Recognition of a phosphotransferase IIA component by a nanobody

A histidine stands on a helical face of the target, beside a patch of leucine and isoleucine side chains, with a row of acidic residues farther along. The target is the cellobiose-specific IIA component of a phosphotransferase system from the Terrabacteria group, and the binder is a nanobody of 119 residues.

Target sequence: MEEWNSSAEIIAMSLIANSGAARSLAFEALKKAKLAEFDAAKELMDGANSVILKAHHSQTELLQEEAQGNGHQLSILLVHAQDHFMTSLLAIDLITEMIELYSNREGERQ

Starting nanobody sequence: EVQLVESGGGLVQAGGSLRLSCAASGFTVSTRAMGWYRQAPGKQRVVVASINTFGEINYANSVKGRFTISRDNAKNTVYLQMNSLKPEDTAVYYCARLLGHWGDVPDSWGQGTQVTVSS

Here is the predicted structure of the unmutated complex.
Amino acid sequence: MEEWNSSAEIIAMSLIANSGAARSLAFEALKKAKLAEFDAAKELMDGANSVILKAHHSQTELLQEEAQGNGHQLSILLVHAQDHFMTSLLAIDLITEMIELYSNREGERQ
Amino acid sequence: EVQLVESGGGLVQAGGSLRLSCAASGFTVSTRAMGWYRQAPGKQRVVVASINTFGEINYANSVKGRFTISRDNAKNTVYLQMNSLKPEDTAVYYCARLLGHWGDVPDSWGQGTQVTVSS
């Protein structure tokens, strides 16, 4: 087994941290939407999308390195980091639709 | 309320160019995947180009190298630059908002704009 290099570990930790932060902001946005605080929900979702963009940049960097022949060896840490990124992105997508649903229902009650 | 308004269609000679615009309201285009679709007479509506929230772009094989999708977040508008137009590009062109980050499922449509390419 080849030694894990610091570049791959840094990328994996960045993916985990940014994905988790983005997911937390999205769930806070959902809480605000449940309370009909839609301006606050929007600000939190803008933040979640900004943070997940940082994670996406790290993932793109890995793909480009692999395409250029400088790929990293697979590890459980790297697989775990990708799982954090993909599940957080899905959560953001679903929460986006949930917030729109709450917003539409509020408009109907007026 | 989500609204998508296309403009820029018209009649053009083969080999010519047109630029379609899709002005969006009720949401921010940078937060959604967006697409251009077209429907030729008697045919199903099909995807021509899409752009996701990360700026990653996909084109139908029939338009690669000729069409360019882009987004102007300040104007909340999506564009389709169509070059080297062919009679087979004749269709009604629709702008769509898509579900999810990578979205391939439209959830909102514009009214469409006609593009006619004469030989």

All structures and outcomes here are computed, and none has been confirmed by experiment. Numbering is sequential along each chain and follows no antibody scheme. Each round makes replacements in the parent, the best design so far.

At the start, that histidine, target H56, forms a hydrogen bond with binder E56, while binder F54 rests on the adjoining patch. Binder R32 and R97 pair with target glutamates, and H101 and W102 of the binder's CDR3 loop meet at target L89.

Round 1 makes F54Y in CDR2, where the phenylalanine lies against target I52, L53, H56 and L89. F54Y is predicted to render the binder less potent, and the parent stays. The variant cannot be placed reliably on the target. A plausible reason is that the added hydroxyl is costly to bury on a mostly nonpolar surface.

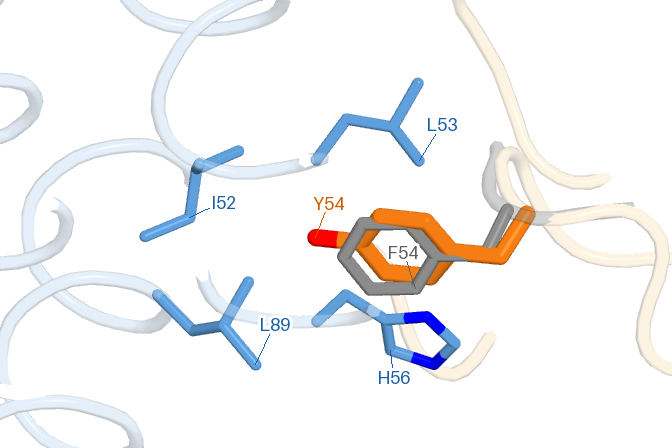
F54Y is shown with target I52, L53, H56 and L89, the old side chain in gray, the new one in orange and target residues in blue. Only one of the repeated predictions is pictured each time, with dashes for its possible hydrogen bonds; the text goes by what most predictions agree on, which may be fewer bonds.

Round 2 makes R32I+R97G. R32 in CDR1 forms salt bridges with target E97 and E100, and R97 in CDR3 forms one with target E100. Predicted affinity is compromised, and the pair is dropped. No dependable binding geometry emerges. Neither new residue carries a charge, so lost pairing with the glutamates is the likely cost, although the two effects cannot be separated.

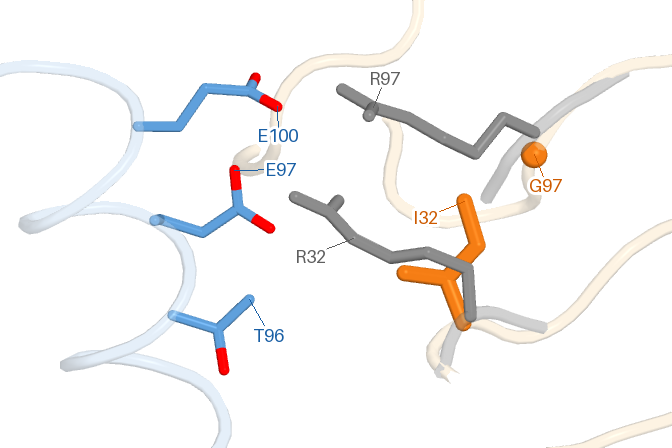
R32I+R97G is laid onto the parent's pose beside target T96, E97 and E100.

Round 3 makes W102Y in CDR3, where the tryptophan touches target M86 and L89. This replacement within the binding region is computed to favor binding, and the variant becomes the parent. The tyrosine keeps target L89 and exchanges M86 for H56, which suggests that the smaller ring settles more easily beside the histidine.

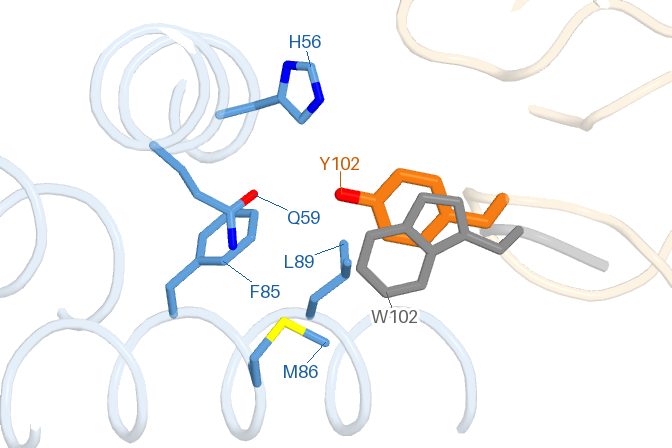
W102Y is shown with target H56, Q59, F85, M86 and L89.

Round 4 makes F54D+L99F+Y102F. F54 covers the nonpolar patch, L99 in CDR3 leans on target E97, and Y102 touches target H56 and L89. With these installed, the nanobody is expected to prove a far inferior binder, and none is kept. Its position on the target is uncertain. Burying a carboxylate at position 54 is the chemical suspect, but the other replacements may share the blame.

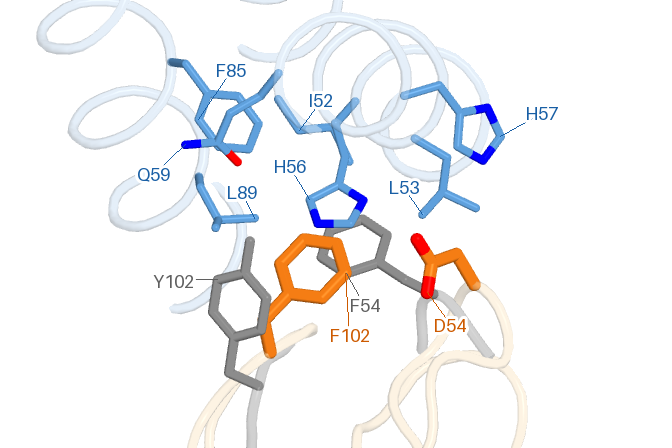
F54D and Y102F are shown near target I52, L53, H56, F85 and L89.

Round 5 makes T31H+R32Y+F54Y. T31 in CDR1 grazes target D46, R32 pairs with target E97 and E100, and F54 sits on the nonpolar patch. The set renders the binder far less potent in the prediction, so the parent stands. No reliable contacts can be read. The loss may combine the penalty already seen for F54Y with the removal of a positive charge, and it says little about T31H.

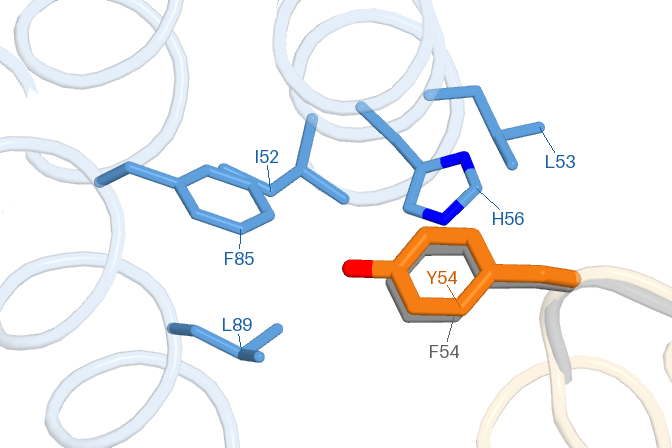
F54Y is shown with target I52, L53, H56, F85 and L89.

Round 6 makes T28S in CDR1, where the threonine only brushes target K42. Computed affinity is essentially unaltered, and the parent is retained. The serine has no lasting contact, so the missing methyl group apparently contributes little in this parent.

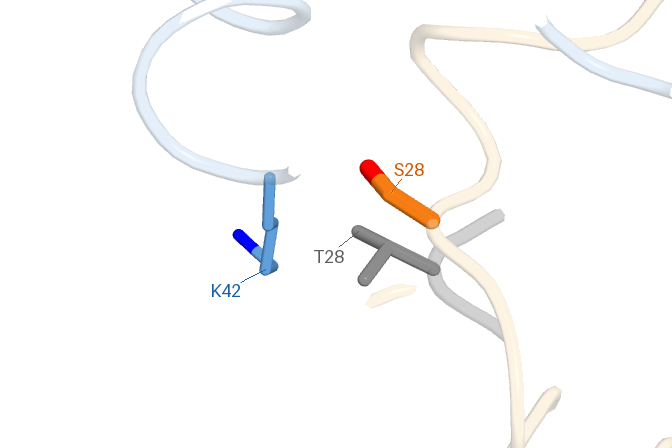
T28S is shown with target K42.

Round 7 makes V105I at a CDR3 position that has no persistent contact with the target. The replacement has a roughly neutral influence on modelled binding and is not adopted. The isoleucine also stays clear of the target, presumably leaving its extra carbon nothing to engage.

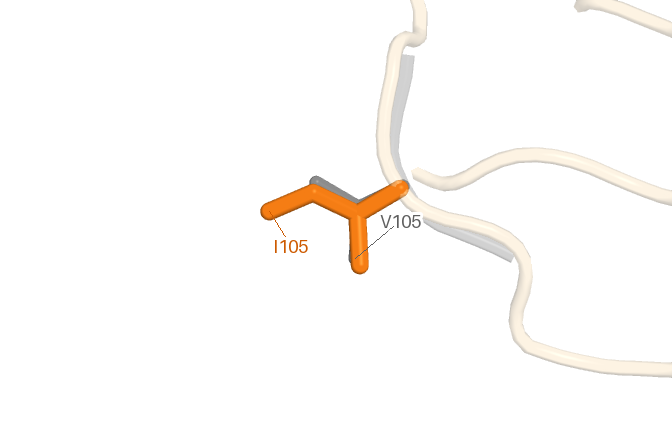
V105I is shown with no target residue near enough to draw.

Round 8 makes H101F+D107S in CDR3. H101 hydrogen-bonds to target N49 and D93 and lies against L89, I92 and D93, while D107 sits near the like charges of target E97 and E100. With both installed, the nanobody is predicted to be an inferior binder, and the parent stays. F101 keeps the packing and a backbone hydrogen bond to target D93 and also reaches I52, but the side-chain hydrogen bonds vanish. S107 makes no stable contact. The lost polar bonds probably outweigh any relief of repulsion, though neither replacement is tested alone.

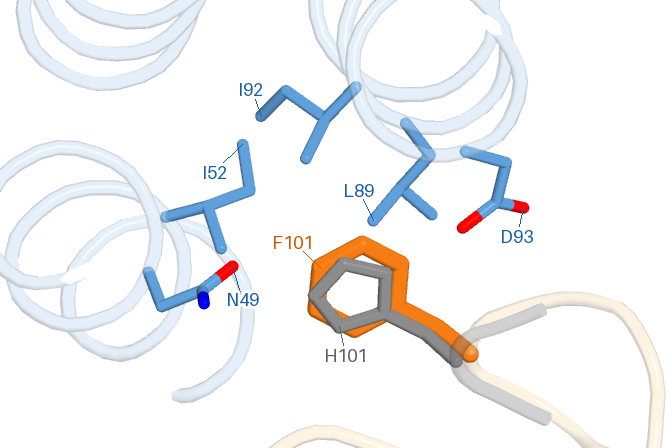
H101F is shown with target N49, I52, L89, I92 and D93.

Round 9 makes R32W, replacing the arginine that bridges target E97 and E100. R32W is computed to render the binder far less potent and is discarded. The complex has no well-defined arrangement. Since this replacement stands alone, it suggests that a large aromatic surface cannot substitute for a flexible cation opposite the glutamates.

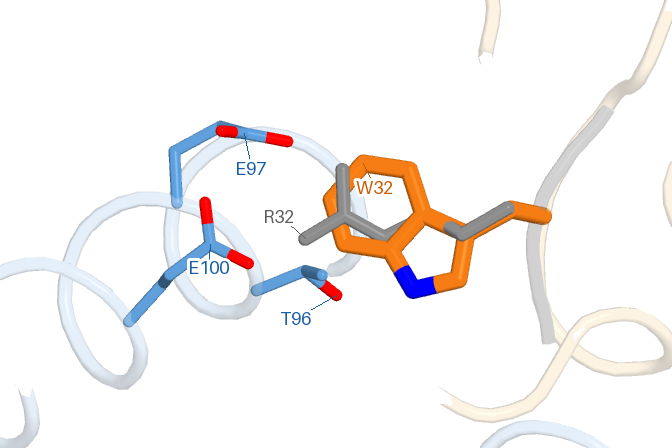
R32W is laid onto the parent's pose beside target T96, E97 and E100.

Round 10 makes T31H+Y102A. T31 just reaches target D46, and Y102 lies against target H56 and L89. Predicted affinity is improved, and both replacements enter the parent. H31 rests on target M45 and hydrogen-bonds to D46, while A102 has no regular contact. Binder T28 now settles against target K42, and binder R32 against target T96. Closer seating of CDR1 may explain the gain, and either replacement could promote it.

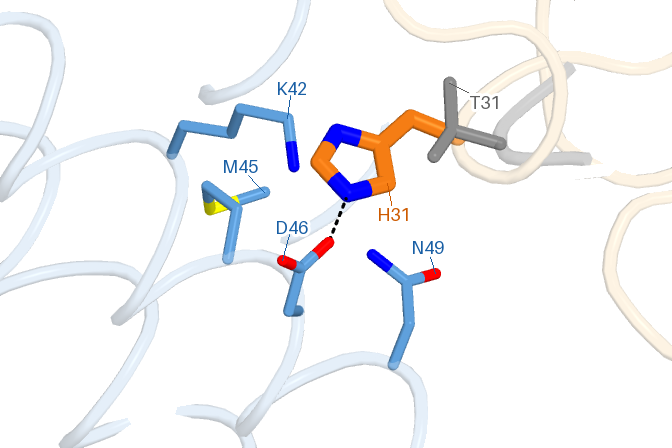
T31H is shown with target K42, M45, D46 and N49.

Round 11 makes T28S+H31T+V105I. T28 touches target K42, H31 engages target M45 and D46, and V105 has no partner. Together the replacements disfavor binding in the model, and the parent is kept. S28 and I105 make no sustained contact, and T31 merely skims target D46. The loss of CDR1 contacts is a likely cause. T28S and V105I are each neutral in an earlier parent, which points toward H31T, although T28 now has more contact to lose.

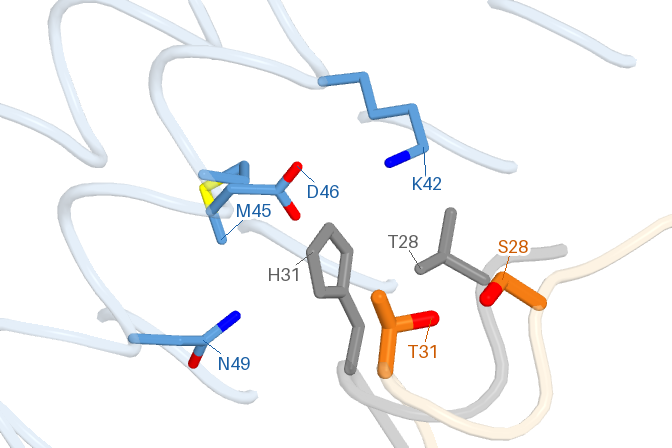
H31T and T28S are shown with target K42, M45, D46 and N49.

Round 12 makes A102Y, where the alanine has no steady partner on the target. With A102Y installed, the nanobody is expected to prove an inferior binder, so alanine stays. The tyrosine hydrogen-bonds to target H56 and touches L89. Meanwhile binder H31 shifts its packing from target M45 to D46 and N49, and binder T28 and R32 release target K42 and T96, respectively. In this parent, the ring seems to gain local contacts at the expense of CDR1.

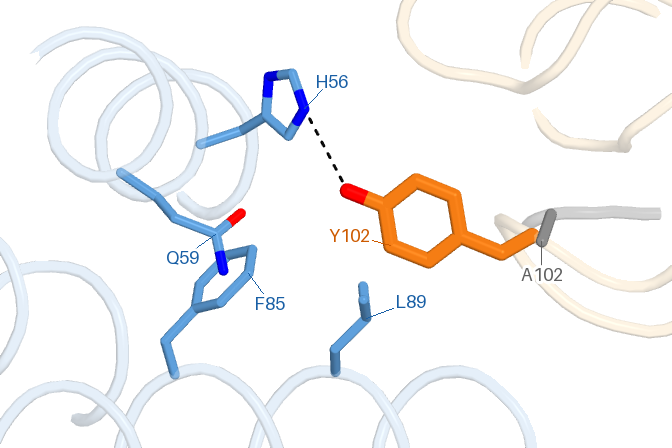
A102Y is shown with target H56, Q59, F85 and L89.

Round 13 makes R97H, where the arginine forms a salt bridge with target E100. R97H is predicted to render the binder far less potent and is not carried forward. No trustworthy placement is found. Histidine is shorter and mostly uncharged at neutral pH, so it probably cannot maintain the bridge.

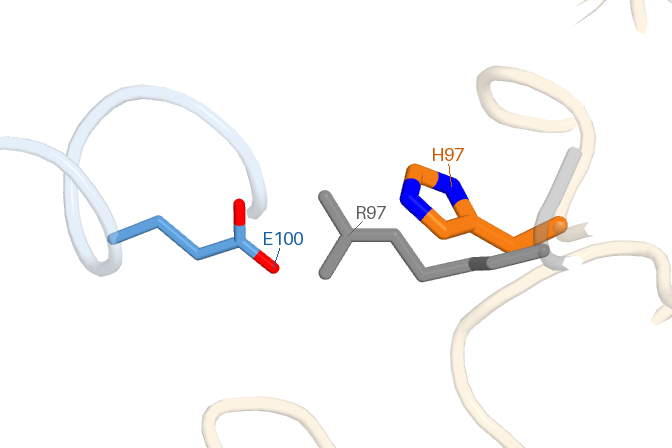
R97H is shown with target E100.

Round 14 makes H31Y+E56D. H31 engages target M45 and D46, and binder E56 in CDR2 hydrogen-bonds to target H56. Modelled affinity is compromised, leaving the parent in place. Y31 lies against target D46 and N49 without the hydrogen bond, and D56 scarcely reaches target H56. Packing also disappears between binder T28, F54 and H101 and target K42, I52 and D93, respectively. The bulkier ring and the shorter acid may both loosen the fit.

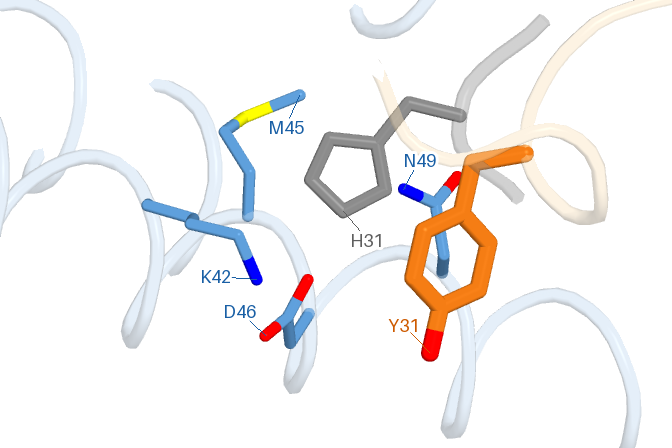
H31Y is shown with target K42, M45, D46 and N49.

Round 15 makes F54W at the contact with target I52, L53, H56 and L89. This replacement within the binding region is computed to disfavor binding, and phenylalanine remains. The tryptophan holds target L53, H56 and L89 but loses I52. Taken with F54Y, this suggests that the patch selects for shape as well as nonpolar character.

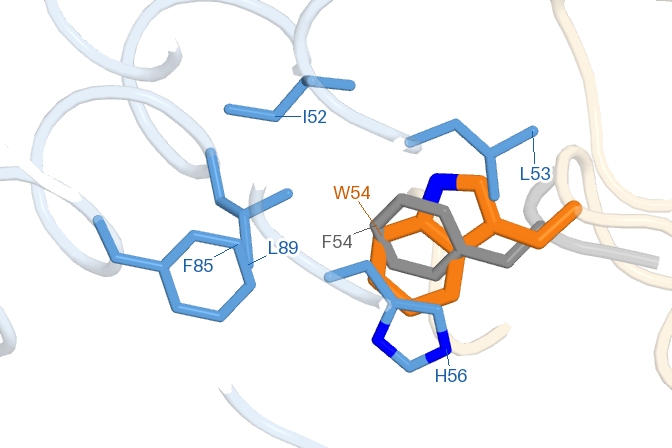
F54W is shown with target I52, L53, H56, F85 and L89.

Round 16 makes T28S+T53G+A102Y. T28 rests on target K42, T53 in CDR2 lightly touches target N49, and A102 has no consistent contact. With these installed, the nanobody is predicted to be a superior binder, and it becomes the parent. S28 and G53 have no firm contacts, and Y102 meets target L89. Binder H31 trades target M45 and D46 for N49, binder L99 gains target E97, and binder R32 leaves target T96. These contacts do not clearly explain the gain. Because A102Y alone is unfavorable and T28S is neutral in an earlier parent, glycine may help by giving CDR2 room to adjust, but T53G is not tested separately.

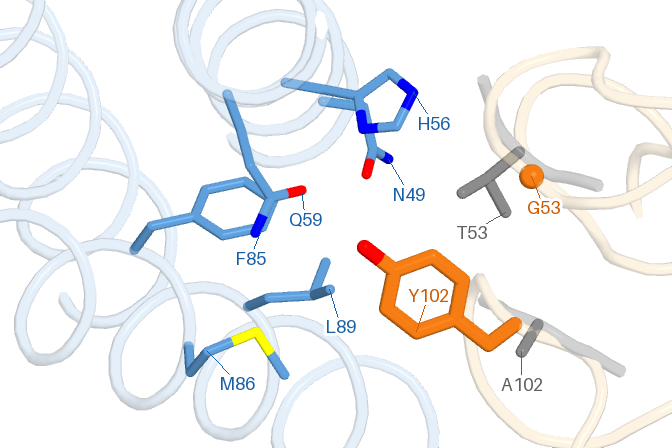
A102Y and T53G are shown with target N49, H56, Q59, F85, M86 and L89.

Round 17 makes H31G+F54L+D107S. H31 touches target N49, F54 spans target I52, L53, H56 and L89, and D107 lies near the like charge of target E97. The set is computed to render the binder far less potent, and the parent stays. G31 and S107 have no lasting contacts, and L54 retains only target H56 and L89. Binder H101 and Y102 gain packing with target D93 and M86, respectively. Reduced coverage of the nonpolar patch and the missing ring at position 31 could both contribute.

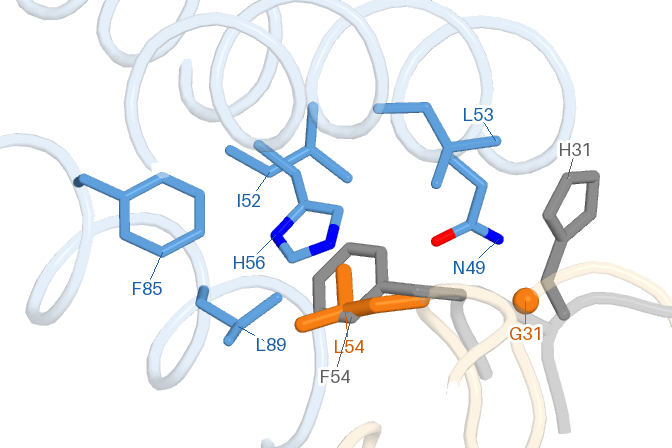
F54L and H31G are shown with target N49, I52, L53, H56, F85 and L89.

The best design overall comes from round 16 and differs from the start by T28S+T31H+T53G+W102Y. It is predicted to bind far better than the starting nanobody, and its interface is modelled with confidence.

Final nanobody sequence: EVQLVESGGGLVQAGGSLRLSCAASGFSVSHRAMGWYRQAPGKQRVVVASINGFGEINYANSVKGRFTISRDNAKNTVYLQMNSLKPEDTAVYYCARLLGHYGDVPDSWGQGTQVTVSS

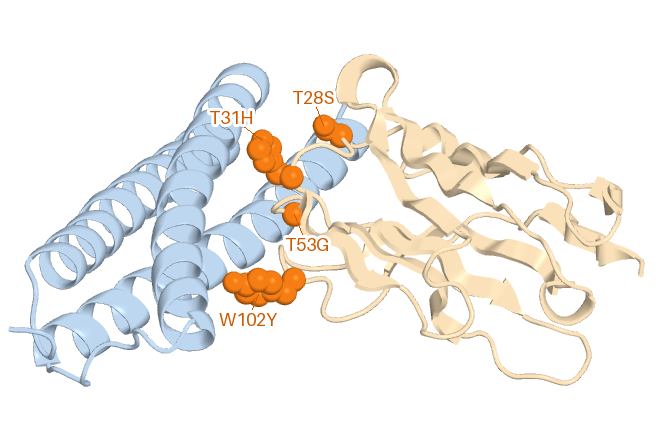
The whole final complex is shown with the target in pale blue, the binder in pale orange and the side chains that differ from the start as orange spheres.

The predictions favor a binder that matches each part of this helical face with its own chemistry. Arginines at binder positions 32 and 97 answer target E97 and E100, and phenylalanine at 54 covers target I52, L53, H56 and L89. On the weaker evidence of combined replacements, they also favor histidine at 101 for hydrogen bonds to target N49 and D93, glutamate at 56 to reach target H56, and histidine at 31. Binder position 102 depends on context: tyrosine is preferred to the starting tryptophan, alanine to tyrosine once H31 is present, and tyrosine returns in the best design alongside S28 and G53. Conservative replacements at binder positions 28 and 105 matter little when made alone. The changes to avoid are removing either arginine's charge, making position 54 larger or more polar, and probably also shrinking it or trading interface hydrogen bonds for extra nonpolar bulk.